# Fitting a Helical Minibinder to a Fungal Gag Domain

How can a binder cover a surface where methionine, leucine and small residues lie among threonine hydroxyls and acidic side chains? Burying nonpolar groups is generally favorable, but polar groups stripped of water need new partners. This is the problem posed by a largely helical site on a retrotransposon gag domain-containing protein from Serpula lacrymans var. lacrymans.

Target sequence, possibly one domain of the protein: MSNAAASKPTKFGQIVSFDGMPDQANRWILSAKAYFDINDTIYDLDKKKVFEALSHMEEGAALAWKETKLTEYTGLGKYPKWADFKTDFNGTFITANIKGRKEERGKKVEEANHPQQYN

Starting 65-residue minibinder: MKISEKKSKRFKIIIIILAIERLINRLIEILESGDGSEKAQQEIKVLANSIQILVNKLIKVLKKQ

Backbone model:
């Protein structure tokens, strides 16, 4: 297979739009990873992965979150590695999904989220 | 602390505050719309969590002396 053919993203497995709903977040970020892995000739830099993921955040809480990330990245002149982007995404949409509409494994516990020292 | 580091810290604080402002503006927009749907309620919760994460970042920057 020539490199020219591999330089173009296929339409199979394209990343769908993400609107910020927590119950879809884990599936969405895993499918984005699969898309990048399939198209790894094109997505050979973390910056490309980060921007591609952000480009699919066009409504709801995802759009608002994208705007905060662009504010931070362009304002500080630094873009995260994909792994750090995923950690930030997960903390926002997946890990803090304590109100998960149908989270049967979790039970309602008091939300004792105090501001934590983090790096 | 060098002057350049102090200016960089202040600039980082401003950027974080601007990011928080964007989330607050979206929250206000939803509340003013009167949308009481389950989707809107979930969006409010995600936005509130995002604000908390950014506030925690801000506190960490402020404590770094």
């Amino acid at each position: 297979m020539s490199n020219a053919a591999a330089s173009k993203p296929t339409k199979f497995g394209q990343i769908v739009s993400f609107d910020g709903m927590p119950d879809q977040a884990n599936r969405w970020i895993l499918s984005a990873k699969a898309y990048f892995d399939i198209n790894d000739t094109i997505y050979d830099l973390d910056k490309k992965k980060v921007f591609e993921a952000l480009s699919h955040m066009e409504e709801g809480a995802a759009l608002a979150w994208k705007e905060t990330k662009l504010t931070e990245y362009t304002g500080l002149g630094k873009y995260p590695k994909w792994a750090d982007f995923k950690t930030d995404f997960n903390g926002t949409f997946i890990t803090a999904n304590i109100k998960g509409r149908k989270e049967e494994r979790g039970k309602k516990v008091e939300e004792a989220n105090h501001p934590q020292q983090y790096n | 602390m060098k002057i350049s580091e102090k200016k960089s810290k202040r600039f980082k604080i401003i950027i974080i505050i601007l990011a928080i402002e964007r989330l607050i503006n979206r929250l206000i927009e939803i509340l003013e719309s009167g949308d009481g749907s389950e989707k809107a309620q979930q969006e409010i919760k995600v936005l509130a969590n995002s604000i908390q994460i950014l506030v925690n970042k801000l506190i960490k920057v402020l404590k770094k002396q």

All structures and binding effects here are computed, and only experiments could confirm them. Each mutant is made from, and compared with, the best design so far, called the reference. Mutations are always in the binder and are carried forward only where stated.

## 1. Arg10 to Leu and Gln42 to Pro

Arg10, in binder helix 1, has no lasting target contact, while Gln42, in helix 2, rests against target Met21. The mutant is far less likely to bind, by the model, and no reliable complex emerges. Proline lacks a backbone amide hydrogen and may disrupt helix 2, although this pair cannot assign the blame.

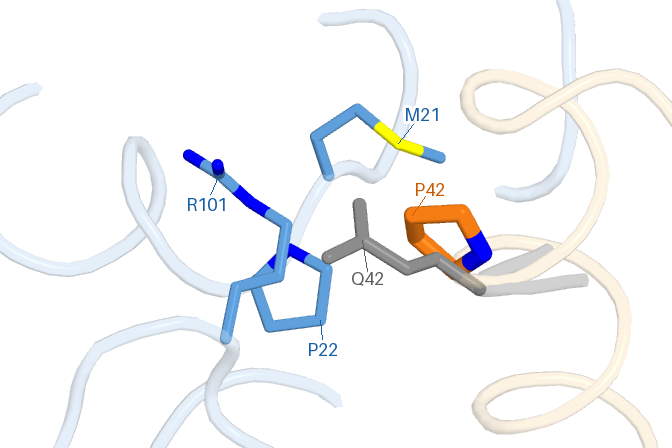
Gln42 to Pro, overlaid on the reference pose, with the old side chain gray, the new one orange, and target Met21, Pro22 and Arg101 blue. Here and below, any dashes link polar atoms that lie close in one sampled model; a bond that most other predictions lack is treated as absent in the text.

## 2. Glu38 to Arg and Asn49 to Gln

In helix 2, Glu38 makes no regular contact, whereas Asn49 hydrogen-bonds to the target backbone at Gly91 and Thr92 and touches Ala96. Predicted binding is much weaker, with no dependable placement. Glutamine's extra methylene might misalign the amide, but the charge reversal could also matter.

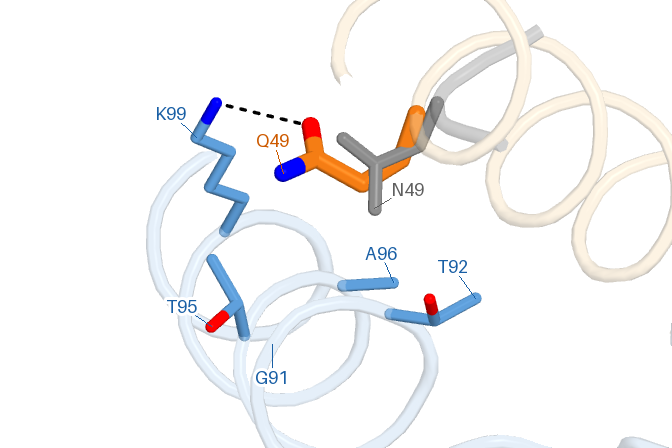
Asn49 to Gln near target Gly91, Thr92 and Ala96.

## 3. Gln42 to Pro

The glutamine lying against target Met21 now changes alone. By the model, this mutant is far less likely to bind. It finds no convincing position, so proline is sufficient for the loss seen in mutant 1, probably by distorting the helix.

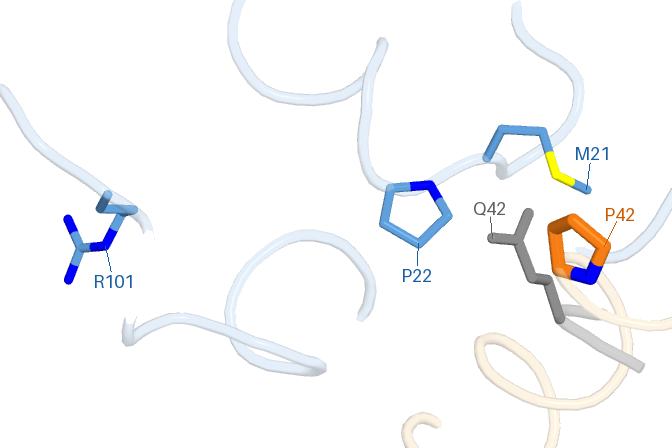
Gln42 to Pro beside target Met21 and Pro22.

## 4. Gln42 to Phe and Val46 to Glu

Gln42 touches target Met21, and Val46, one turn along, nestles among target Pro22, Ala61 and Phe93. The mutant is predicted to bind much more weakly, and its placement is uncertain. Burying a carboxylate among nonpolar groups is a plausible cost, though the bulky ring may contribute.

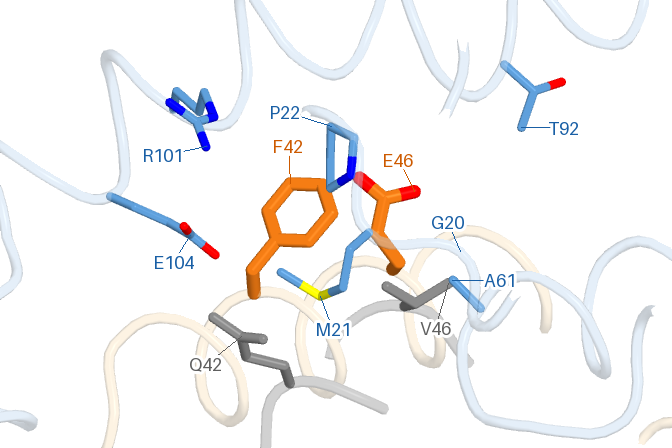
Val46 to Glu and Gln42 to Phe with target Met21, Pro22 and Ala61.

## 5. Gln52 to Ser

Gln52 sits in helix 2 without consistently touching the target. Predicted binding is essentially unchanged. Serine makes no lasting contact either, which likely explains the indifference, and the reference keeps glutamine.

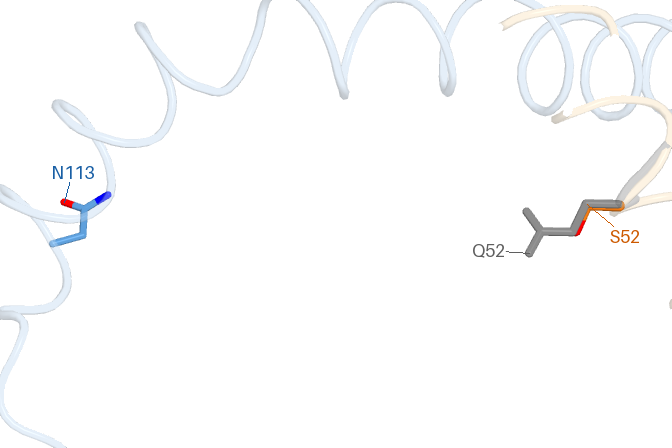
Gln52 to Ser with target Asn113.

## 6. Ala19 to Lys and Gln52 to Arg

Ala19, in helix 1, sets its methyl against target Thr68, while Gln52 has no regular partner. Binding becomes far less likely, by the model, with no well-defined complex. A long, charged lysine may not fit where alanine does, but the arginine is not tested separately.

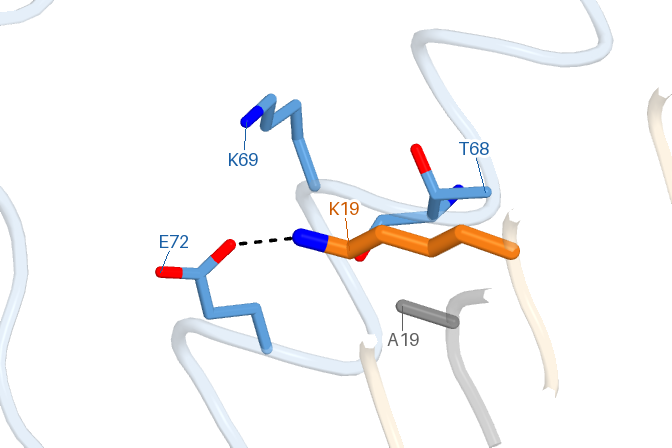
Ala19 to Lys near target Thr68, Lys69 and Glu72.

## 7. Glu43 to Leu

Glu43, in helix 2, lies across target Gly60 and Ala61. With leucine, the design is predicted to bind much more weakly and cannot be placed reliably. These small target residues leave backbone accessible, which may suit a flexible polar side chain better than a branched hydrocarbon.

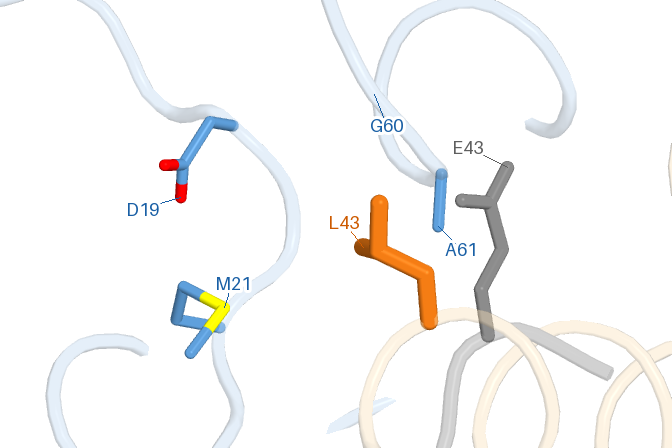
Glu43 to Leu beside target Gly60 and Ala61.

## 8. Lys39 to Glu

Lys39, in helix 2, forms a salt bridge with target Asp19 and leans on Met21. The model rates this mutant far less likely to bind and offers no trustworthy arrangement. The likely cause is that attraction to Asp19 becomes repulsion.

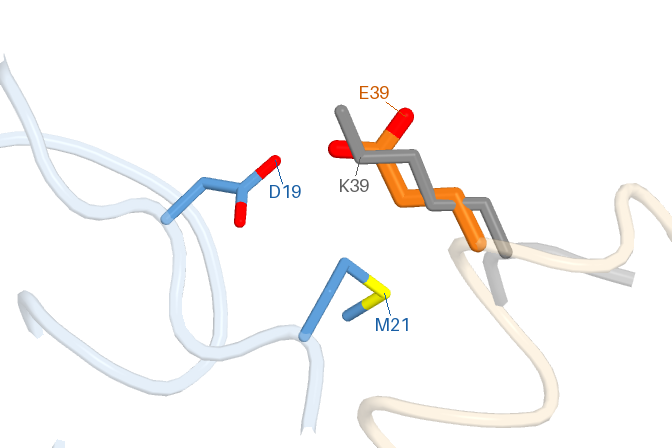
Lys39 to Glu, overlaid on the reference pose, with target Asp19 and Met21.

## 9. Glu43 to Ser and Lys45 to Asp

Glu43 covers target Gly60 and Ala61, while nearby Lys45 has no persistent contact. The mutant is predicted to bind more weakly, though the loss is smaller than with Leu43. The binder shifts, Ser43 only grazes Ala61, and Asp45 finds no partner. Serine may be too short to cover this patch, but its effect is entangled with the charge reversal.

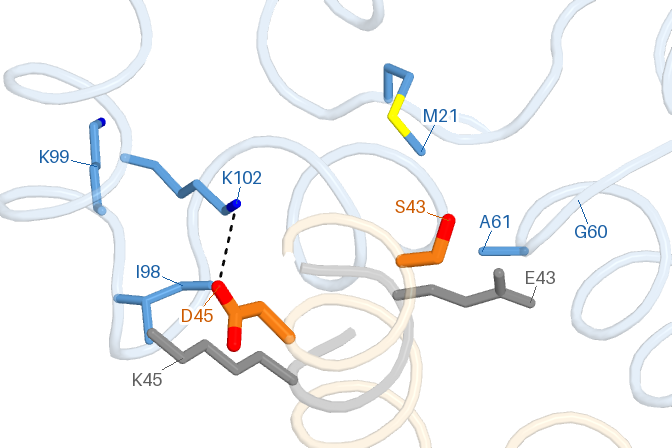
Glu43 to Ser and Lys45 to Asp with target Gly60, Ala61, Lys99 and Lys102.

## 10. Lys45 to Phe and Ile53 to Phe

In helix 2, Lys45 lacks a regular partner and Ile53 touches target Thr92. This mutant is predicted to bind much more tightly and becomes the reference, carrying both phenylalanines forward.

The binder repositions, with Phe45 against target Ala96 and Phe53 against Thr68 and Glu72. Binder Leu23 leaves target Ala64, and binder Val46 leaves target Phe93. The broad rings plausibly bury enough surface to outweigh those losses, although neither can be credited alone.

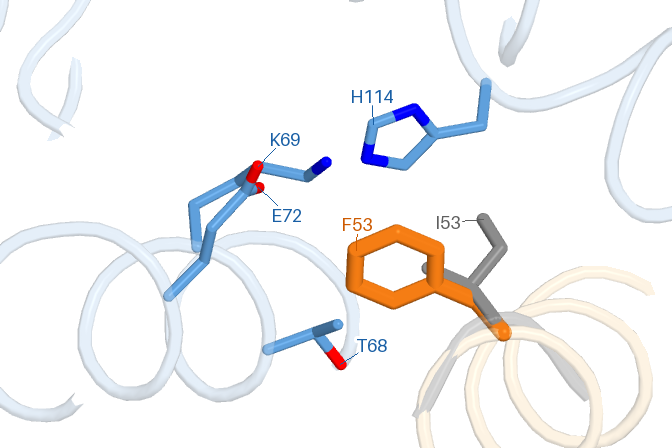
Ile53 to Phe, with the previous binder overlaid on the new pose, near target Thr68, Lys69 and Glu72.

## 11. Ala19 to Gln and Leu54 to Trp

In the new reference, Ala19 meets target Thr71, and Leu54, in helix 2, meets target Thr68. The mutant is far less likely to bind, by the model, and lacks a credible complex. Both replacements are larger, so either could crowd the target helix.

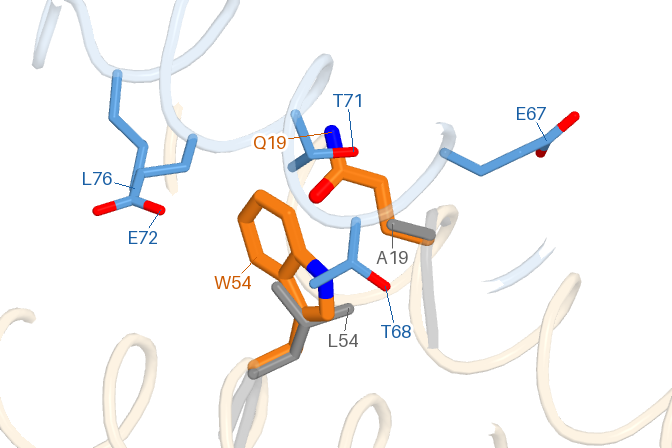
Leu54 to Trp and Ala19 to Gln, overlaid on the reference pose, with target Thr68 and Thr71.

## 12. Gln42 to Leu

Gln42 now hydrogen-bonds to the backbone of target Gly20 and touches Met21 and Pro22. Much weaker binding is predicted for leucine. It keeps the Met21 and Pro22 contacts and adds target Ala61, while binder Glu38 reaches Met21. Leucine's side chain cannot hydrogen-bond, however, suggesting that the bond to this loop is worth more than extra packing.

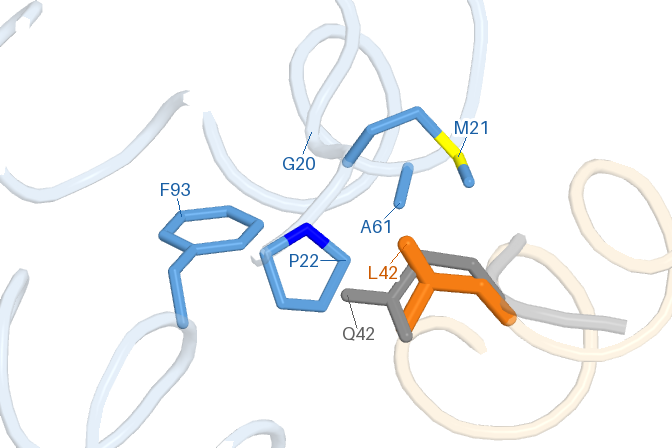
Gln42 to Leu among target Gly20, Met21, Pro22 and Ala61.

## 13. Asn49 to Leu and Gln52 to Asp

Neither helix 2 residue consistently touches the target in this reference. By the model, the mutant is far less likely to bind, and its position is unresolved. The contacts do not explain this result.

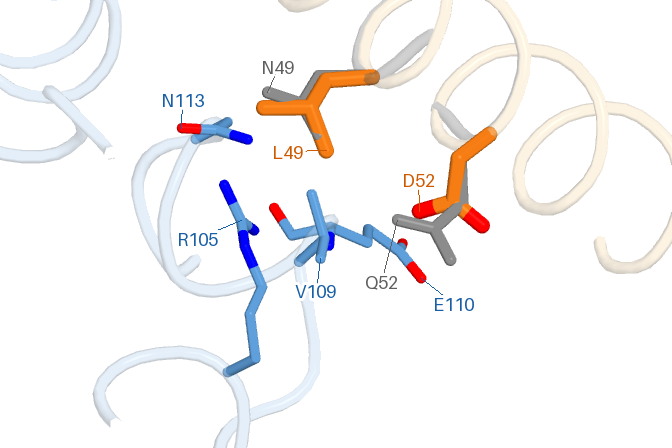
Asn49 to Leu and Gln52 to Asp, overlaid on the reference pose, with target Arg105, Val109, Glu110 and Asn113.

## 14. Glu43 to Tyr and Val46 to Gly

Glu43 lies over target Gly60 and Ala61, and Val46 now meets target Ala61 and Trp65. The mutant is predicted to bind much more weakly, without a reliable placement. Glycine removes nonpolar packing and tends to loosen helices, while tyrosine may be too bulky; either could be responsible.

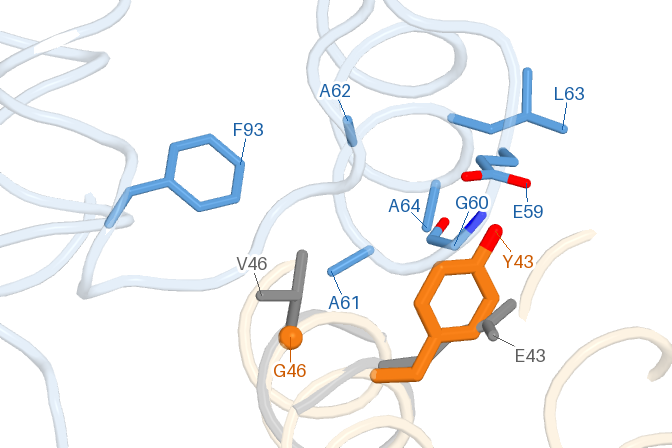
Glu43 to Tyr and Val46 to Gly, overlaid on the reference pose, near target Gly60, Ala61 and Phe93.

## 15. Phe53 to Arg

The Phe53 ring rests on target Thr68 and Glu72. Arginine makes predicted binding much weaker. It forms a salt bridge with target Asp88 but approaches the like-charged Lys69. The binder moves, its Val46 regaining target Phe93 and its Ile16 losing target Leu76. The new ion pair apparently cannot repay the repulsion and lost ring packing.

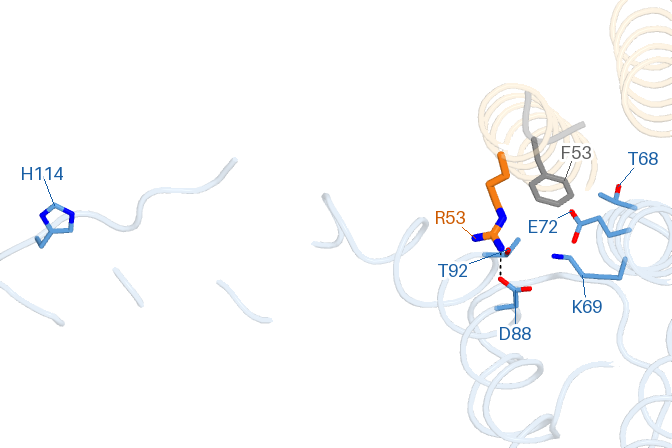
Phe53 to Arg with target Thr68, Lys69, Glu72 and Asp88.

## 16. Leu54 to Phe

Leu54 sits against target Thr68. With phenylalanine, binding is far less likely, by the model, and no clear complex forms. Together with the tryptophan in mutant 11, this suggests a space that accepts leucine but not a rigid ring.

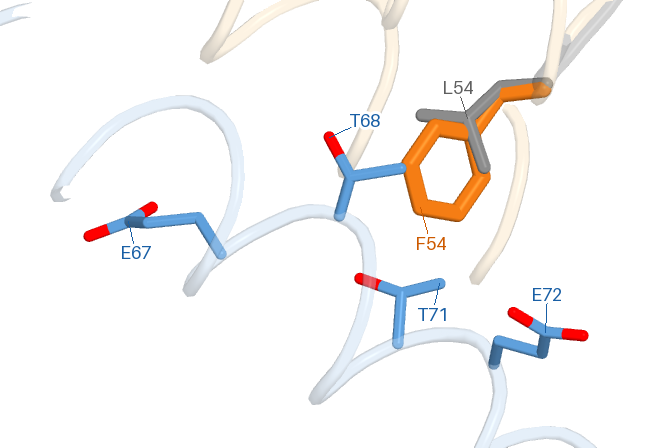
Leu54 to Phe, overlaid on the reference pose, beside target Thr68 and Thr71.

## 17. Ala19 to Thr

The methyl of Ala19 touches target Thr71. The mutant is predicted to bind more tightly, so Thr19 joins both phenylalanines in a new reference.

Threonine contacts target Glu67 and Thr71 and hydrogen-bonds to the latter. Elsewhere, binder Leu23 regains target Ala64, and binder Lys57 reaches target Leu76. Threonine probably supplies a polar partner while staying compact, unlike the lysine and glutamine tried here in double mutants.

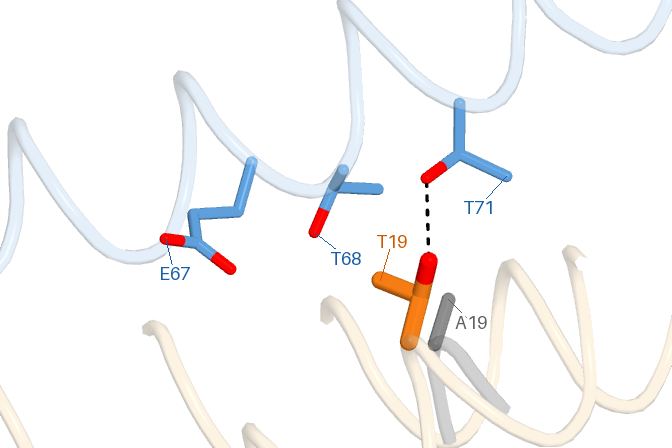
Ala19 to Thr with target Glu67, Thr68 and Thr71.

## 18. Lys39 to Arg

Lys39 pairs with target Asp19 and touches Met21. Arginine is predicted to bind about as tightly, and the reference retains lysine. The salt bridge and Met21 contact both persist. Given the loss with glutamate, positive charge seems to matter more than side-chain shape.

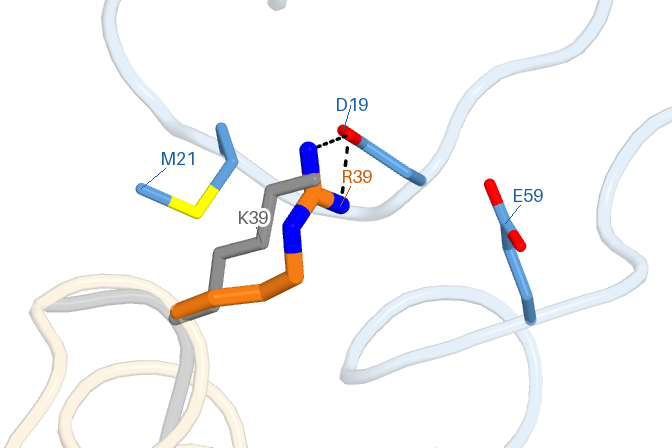
Lys39 to Arg, with the reference overlaid on the mutant's pose, near target Asp19 and Met21.

## What this target wants from a binder

The best design is mutant 17, which carries Ala19 to Thr, Lys45 to Phe and Ile53 to Phe. It is predicted to bind much more tightly than the start, with a confidently modelled interface.

Final sequence: MKISEKKSKRFKIIIIILTIERLINRLIEILESGDGSEKAQQEIFVLANSIQFLVNKLIKVLKKQ

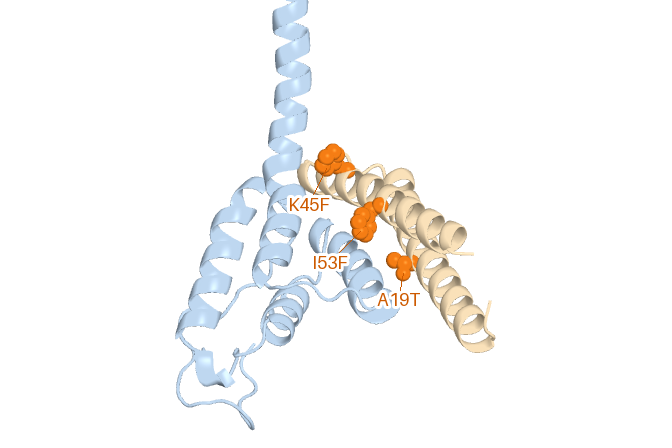
The final complex, with the target pale blue, the binder pale orange, and side chains that differ from the start as orange spheres.

Along the target helix from Ala64 to Leu76, the predictions favor closely fitted binder side chains: a compact hydrogen-bonding residue at 19, an aromatic ring at 53 and leucine at 54. Binder Ile15, Ile16 and Leu23 add nonpolar cover, Ser50 hydrogen-bonds to target Thr68, and Arg22 and Lys57 pair with target Glu67 and Glu72, respectively.

Toward the target's Asp19 to Met21 loop, they favor a positive charge at binder position 39 and a hydrogen-bonding glutamine at 42. Beside these, binder Glu43 and the nonpolar Val46 cover target Ala61. Binder Phe45 reaches target Ala96, though its separate value is untested.

The predictions argue against proline or leucine at 42, negative charge at 39, leucine at 43, arginine at 53 and rings at 54. Double mutants also cast doubt on long side chains at 19, glutamate or glycine at 46, and replacing Asn49.